The target is the S4 domain-containing protein YaaA from the Terrabacteria group, or possibly one domain of it: MKTIYIHSEYITLGQLLKFAGIIRNGGEAKSYLATHEVKVNGEFDNRRGRKLRDGDQVFIDNKDFLIKNNVCTE

The starting binder is an antibody Fv, numbered sequentially along each chain: VH: DVQLQESGPSLVKPSQTLSLTCSVTGDIDPDEYWSWIRKFPGNRLEYMGYVLPDGDAQYNPSLKSRISITRDTSKNQYYLDLNSVTTEDTATYYCANEELDYWGQGTLVTVSA VL: DIVLTQSPATLSVTPGNSVSLSCRASQSVLENLHWYQQKSHESPRLLIKAADELESGIPSRFSGSGSGTDFTLSINSVETEDFGMYFCQQDVGVLSTFGGGTKLEIK

Here is the predicted structure of the unmutated complex.
């Protein structure tokens, strides 16, 4: 499981794909999410605008991600 | 493909609120967020912020106390409000899609007494 | 905030010669670095996305390279229509940022 540290209240699923290097640009996000299973906290959710907050777990194509808010550790 | 067009006043007095509208037509992606960007007279670009499909927005920290970006889903219109403007806010204002590959034509807003 | 530093600020070139424009990021942006052209009184036009992917309708004399923090836009055999401003833009952060721009002008 890979931890993604964010400095905002949330990031979107589409932003996660870019942050994690799964896609090279946002134009790929729509196609990727249409052809791959994505689970957020164990439930299917392919919405590019899905908000991901501290503690959310995301499963994308056999990869697990944990979202952590890091606002206090700068 | 989408088309974007900015509209609003071209002249605003200091201390007033600058209000612009972005009208979007074409093949609109319901999951896409919509951005406001401005270009200053010295050719510097500043990303101002965006609004998500659900109405939540993210703002440039330098503008956070003065900026509001909102939307009307039924009209496919996106709004920029910038409060307490000064002459330093004189710029050409653009709206654009999430990927910044479609831009409006831009509207010059001059802040002058 | 991810800062993009473009160099040089101004680049003078004789048409027919080739040039390279630099964009350096304050932290890794992976491959999420995009290049725009803006001519006077026009909206920015996307040239290169994802560091090296030529946008549809853009002449093949434009190319991009790099990853991480160091990126280059190359224009092979500059034409008179290429003069104007060039900006890099990152899209890996929550908010996008732009470089300060490079002015390409006739020598």
């Amino acid at each position: 499981m890979k931890t993604i540290y964010i400095h905002s209240e949330y990031i979107t699923l589409g932003q996660l794909l870019k942050f994690a290097g799964i896609i090279r640009n946002g134009g790929e996000a729509k196609s990727y999410l249409a052809t791959h299973e994505v689970k957020v906290n164990g439930e299917f959710d392919n919405r590019r605008g899905r908000k991901l907050r501290d503690g959310d777990q995301v499963f994308i194509d056999n990869k697990d991600f944990l979202i952590k808010n890091n606002v206090c550790t700068e | 493909d989408v088309q974007l067009q900015e509209s609003g006043p071209s002249l605003v007095k200091p201390s007033q609120t600058l209000s612009l509208t972005c009208s979007v037509t074409g093949d609109i992606d319901p999951d896409e967020y919509w951005s406001w960007i401005r270009k200053f007279p010295g050719n510097r670009l500043e990303y101002m912020g965006y609004v998500l499909p659900d109405g939540d927005a993210q703002y440039n920290p330098s503008l956070k106390s003065r900026i509001s970006i909102t939307r009307d889903t039924s009209k496919n219109q996106y709004y920029l409000d910038l409060n307490s403007v000064t002459t330093e806010d004189t710029a050409t204002y653009y709206c654009a899609n999430e990927e910044l590959d479609y831009w409006g034509q831009g509207t010059l807003v001059t802040v002058s007494a | 905030d991810i800062v993009l530093t473009q160099s040089p600020a101004t680049l003078s070139v004789t048409p027919g010669n080739s040039v390279s424009l630099s964009c350096r990021a304050s932290q890794s942006v992976l491959e999420n670095l995009h290049w725009y052209q803006q001519k006077s009184h026009e909206s920015p036009r996307l040239l290169i996305k994802a560091a090296d992917e030529l946008e549809s309708g853009i002449p093949s004399r434009f190319s991009g390279s790099g990853s991480g923090t160091d990126f280059t836009l190359s224009i092979n055999s500059v034409e008179t229509e290429d003069f104007g401003m060039y900006f890099c833009q990152q899209d890996v952060g929550v908010l996008s940022t732009f470089g300060g721009g490079t002015k390409l002008e006739i020598k």

The site spans helices and loops of the target. The heavy chain meets Tyr10, Gln15, Gly26, Gly27, Arg48 and Lys51, and the light chain meets Lys18, Phe19, Arg24 and Asn25. Nothing here is measured: structures and binding effects alike are computational predictions. Each trial mutates the incumbent, the best design so far, and is compared with it.

Incorporating heavy D29Y, in CDR-H1, is predicted to reduce affinity. Asp29 forms a salt bridge with the target's Arg48, whereas the neutral tyrosine rests against the target's Lys30. Heavy Glu99 picks up a bridge to Arg48, apparently without making good the loss.

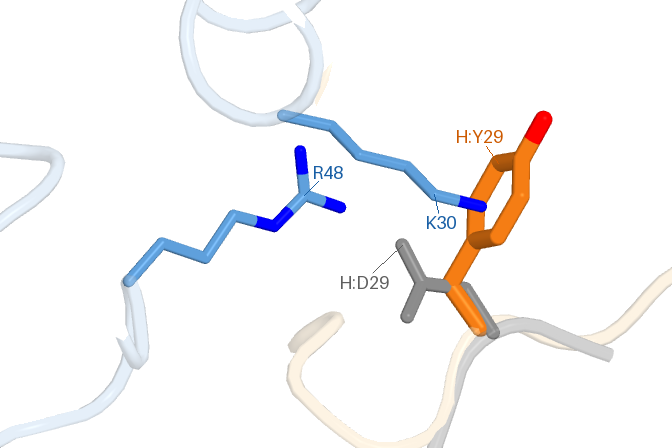
Heavy D29Y with target Lys30 and Arg48; in the close-ups the old side chain is gray, the new one orange and the target's residues blue. These views use one predicted model apiece and draw its polar contacts as dashes; the text follows the consensus of the predictions, so the two can differ.

The binder with heavy D29N should bind less avidly than the incumbent, by prediction. Asparagine keeps aspartate's size without its charge, and only grazes the target's Lys30 and Arg48. Heavy Glu99 again bridges to Arg48, and heavy Gln58 and light Val94 gain packing, but the missing charge seems to matter more.

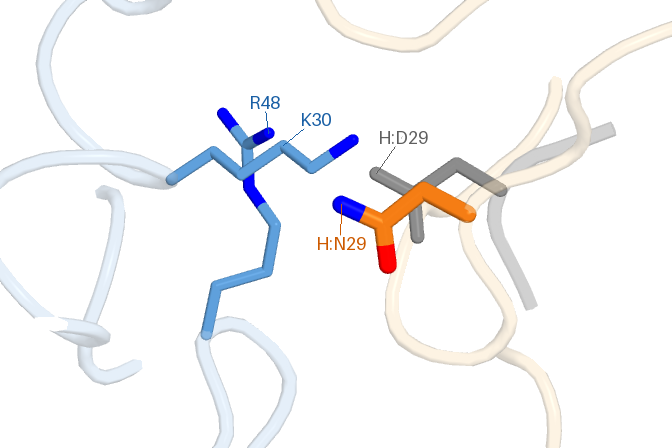
Heavy D29N with target Lys30 and Arg48.

The effect of light E53T, in CDR-L2, is to leave predicted affinity about unchanged. Glu53 pairs with the target's Arg24 and hydrogen-bonds to Asn25, but also lies near the like-charged Glu28. Threonine merely brushes Arg24, so lost attraction and relieved repulsion may cancel. The incumbent stays.

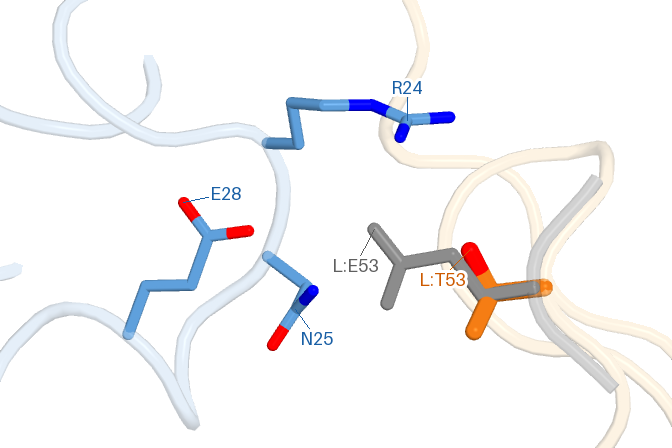
Light E53T with target Arg24, Asn25 and Glu28.

Where heavy D54N is made, in CDR-H2, computed affinity falls sharply. Asp54 forms a salt bridge with the target's Lys51. The variant cannot be placed reliably on the target, so its contacts are unknown, but so conservative a change in shape suggests that the charge is important.

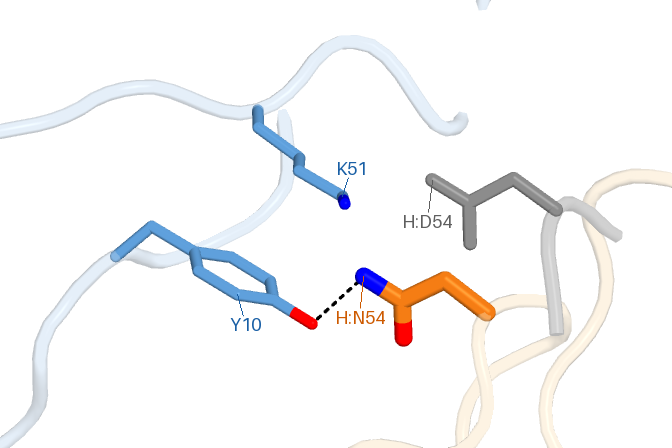
Heavy D54N with target Tyr10 and Lys51.

Incorporating light A50E, in CDR-L2, is expected to reduce affinity greatly. Ala50 lies against the target's Arg24 and Asn25, and its backbone hydrogen-bonds to Arg24. Glutamate keeps only the Asn25 contact and forms no salt bridge, probably because it is too large for this close approach.

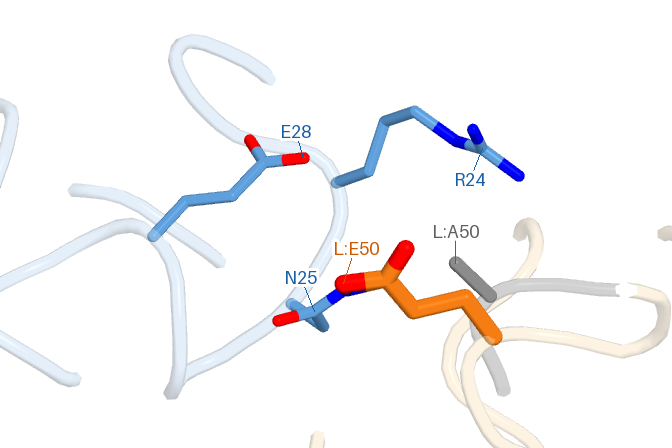
Light A50E with target Arg24, Asn25 and Glu28.

The binder with light A50N is predicted to bind less avidly than the incumbent. Asparagine retains both the hydrogen bond and the packing with the target's Arg24, but gives up Asn25. Heavy Glu99 also loses its packing against the target's Gly27, and light Asp91 its backbone bond to Lys18. Even modest enlargement appears to unsettle the fit.

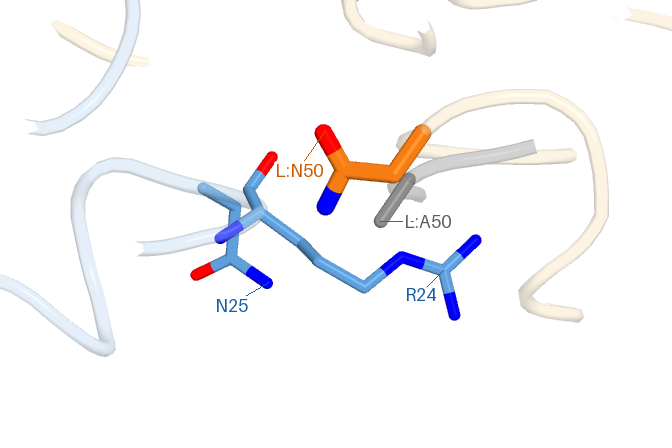
Light A50N with target Arg24 and Asn25.

What heavy D29V does is lower predicted affinity. Valine makes only glancing contact with the target's Arg48, where aspartate forms a bridge. Heavy Glu99 again engages Arg48 and heavy Gln58 settles against the target's Tyr10, yet neither seems to compensate.

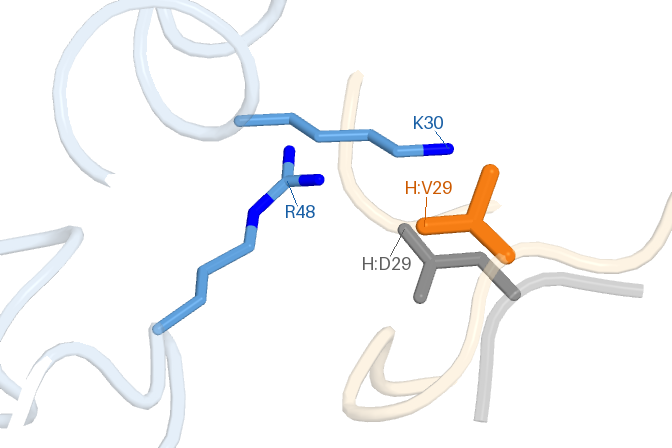
Heavy D29V with target Lys30 and Arg48.

Where light N32V is made, in CDR-L1, modelled affinity climbs. Asn32 only skims the target's Lys18, Ile23, Arg24 and Asn25, while valine sits against Lys18 and Arg24. Both have long hydrocarbon stems, which plausibly suit a compact nonpolar neighbour. Although heavy Gln58 loses its hydrogen bond to the target's Tyr10, this design becomes the incumbent.

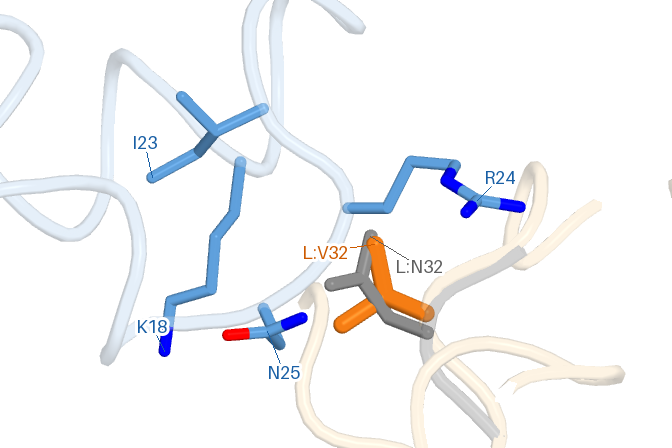
Light N32V with target Lys18, Ile23, Arg24 and Asn25.

Incorporating light D91L, in CDR-L3, is predicted to weaken binding. Asp91 holds the target's Lys18 through both its backbone and a salt bridge; leucine keeps only the backbone bond. Heavy Glu99 now pairs with Lys18, but seems an inadequate substitute.

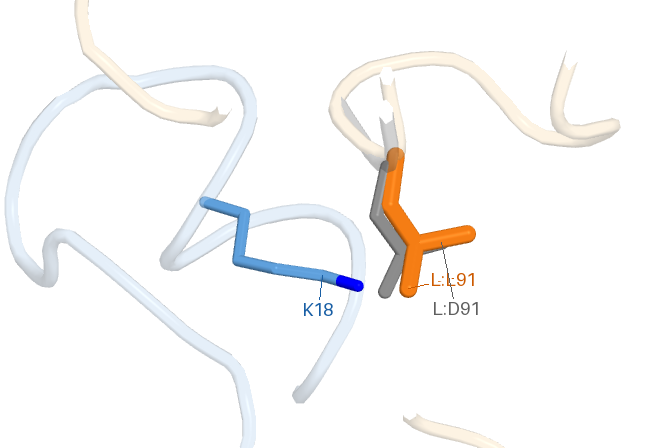
Light D91L with target Lys18.

The binder with heavy D29F is expected to bind less avidly than the incumbent. Phenylalanine finds no stable contact with the target, and heavy Asp31 bridges to the target's Arg48 instead. Aromatic, amide and branched replacements all fall short, which points to their shared lack of negative charge.

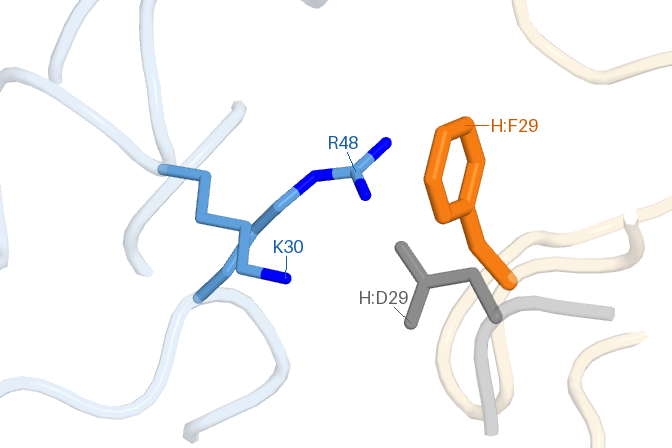
Heavy D29F with target Lys30 and Arg48.

The effect of light V32W is a large drop in predicted affinity. Tryptophan extends valine's contacts with the target's Lys18 and Arg24 to Ile23, Asn25 and Gly26, and hydrogen-bonds to the Lys18 backbone. Heavy Asp31, heavy Gln58 and light Glu53 gain contacts too. However, light Glu31 and Ala50 lose their packing against Arg24, and heavy Glu99 its bond to Gly26. The bulky ring probably wins its contacts by displacing more useful ones.

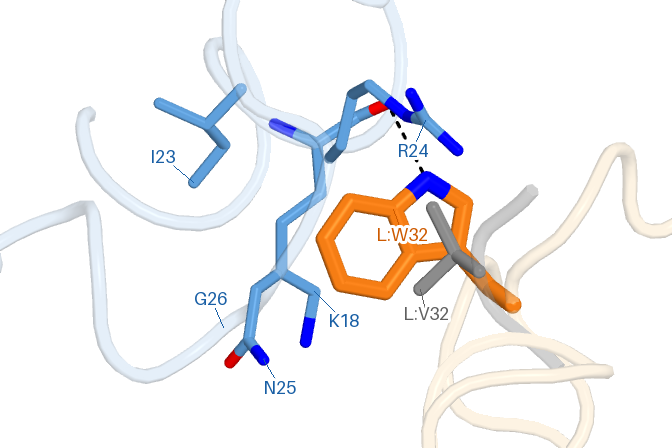
Light V32W with target Lys18, Ile23, Arg24, Asn25 and Gly26.

Where light K49R is made, in the framework, computed affinity is roughly preserved. Both side chains are long and positive, and both make only marginal contact with the target's Asn25. The incumbent keeps its lysine.

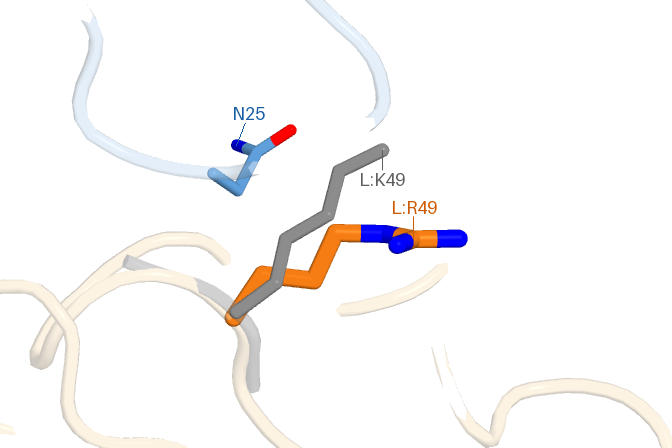
Light K49R with target Asn25.

Incorporating heavy E98D, in CDR-H3, is predicted to reduce affinity. Either acid forms a salt bridge with the target's Arg48, so the contacts do not explain the result. The shorter aspartate may reach its partner with poorer geometry.

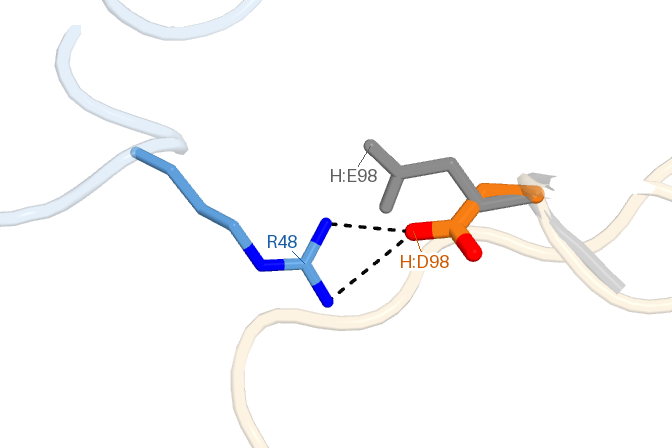
Heavy E98D with target Arg48.

The binder with heavy L52F, in CDR-H2, should bind more avidly than the incumbent, according to the model. Leucine lies against the target's Tyr10, while phenylalanine also covers Thr12 and Lys51, its flat ring plausibly filling spare room. Heavy Gln58 regains its hydrogen bond to Tyr10, though light Val92 leaves the target's Phe19. This is the new incumbent.

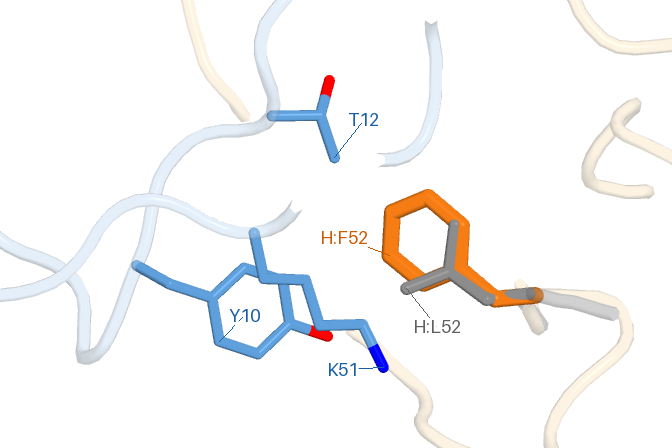
Heavy L52F with target Tyr10, Thr12 and Lys51.

What heavy D29N does on this background is lower predicted affinity steeply. The incumbent's Asp29 still bridges to the target's Arg48, but the variant yields no trustworthy binding arrangement. The direction matches the earlier trial of this mutation; the contacts cannot explain the larger penalty.

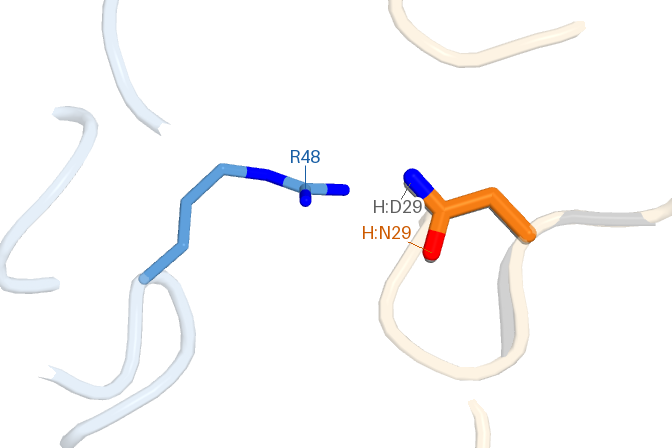
Heavy D29N with target Arg48, the variant laid onto the earlier design's pose.

Where heavy E99K is made, in CDR-H3, modelled affinity falls a long way. Glu99 nestles against the target's Gly26 and hydrogen-bonds to its backbone. With lysine the binder docks differently, and the new side chain lies against the target's Tyr10. A lysine cannot accept a bond from a backbone amide, and is probably unwelcome on so basic a surface.

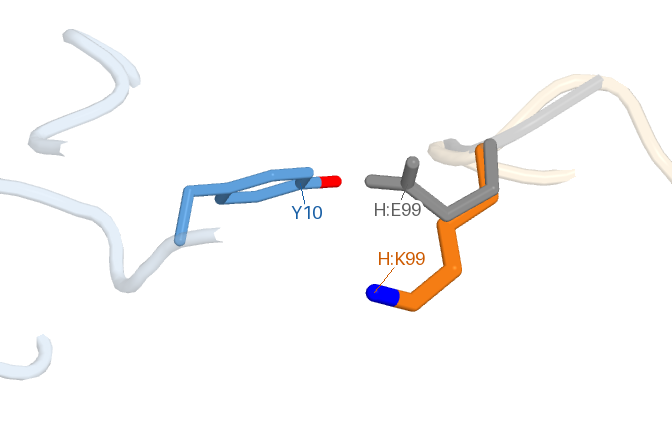
Heavy E99K with target Tyr10, the old binder laid onto the new pose.

Incorporating light H34L, in CDR-L1, is predicted to boost affinity. Histidine lightly touches the target's Arg24 and Asn25, and leucine just Asn25, so the benefit is probably indirect. Heavy Glu99 gains a hydrogen bond to the target's Gly27 backbone and light Lys49 closes against Asn25, suggesting that leucine lets its neighbours settle. The mutation is kept.

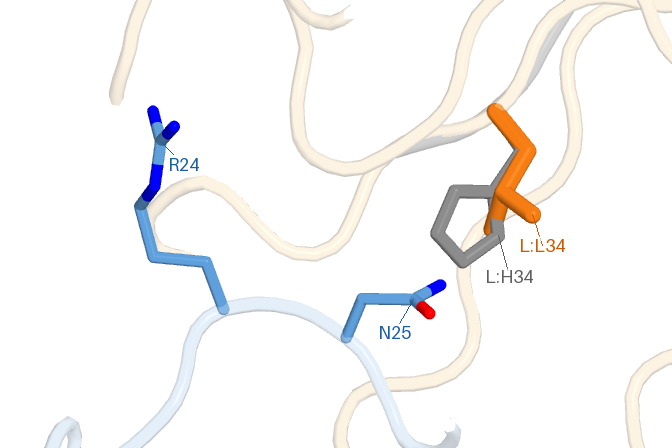
Light H34L with target Arg24 and Asn25.

The best design overall carries light N32V, heavy L52F and light H34L. It is predicted to bind far better than the starting Fv, and its interface is modelled with confidence. Its sequence is: VH: DVQLQESGPSLVKPSQTLSLTCSVTGDIDPDEYWSWIRKFPGNRLEYMGYVFPDGDAQYNPSLKSRISITRDTSKNQYYLDLNSVTTEDTATYYCANEELDYWGQGTLVTVSA VL: DIVLTQSPATLSVTPGNSVSLSCRASQSVLEVLLWYQQKSHESPRLLIKAADELESGIPSRFSGSGSGTDFTLSINSVETEDFGMYFCQQDVGVLSTFGGGTKLEIK

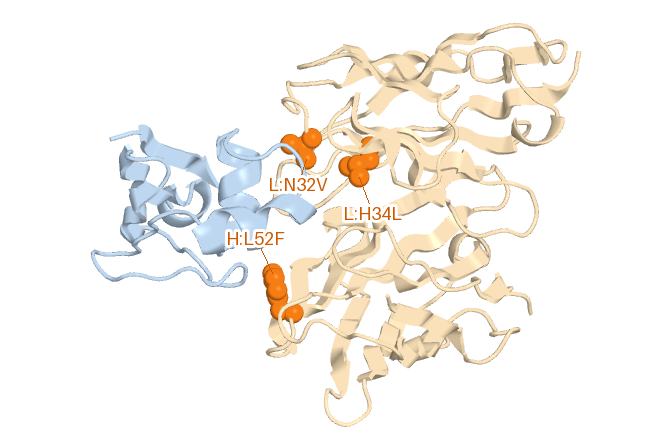
The final complex, with the target pale blue, the binder pale orange and side chains that differ from the start shown as orange spheres.

The predictions favor a binder that answers this target's basic residues with well-placed acids: heavy Asp29 and Glu98 for Arg48, heavy Asp54 for Lys51, and light Asp91 for Lys18. Heavy Glu99 belongs at the backbone of the target's Gly26 and Gly27. Heavy Asp56 at Lys51, and light Glu31 and Asp52 at Arg24, fit the same pattern but are untested. Among these charges, the predictions favor nonpolar side chains of suitable size: phenylalanine at heavy 52 over the target's Tyr10 and Thr12, valine at light 32, leucine at light 34 and the small alanine at light 50. Light 49 and 53 tolerate the replacements tried. The changes to avoid are neutralizing heavy 29, heavy 54 or light 91, shortening heavy Glu98, reversing the charge at heavy 99, and crowding the target's Arg24 and Asn25 with larger side chains at light 32 or 50.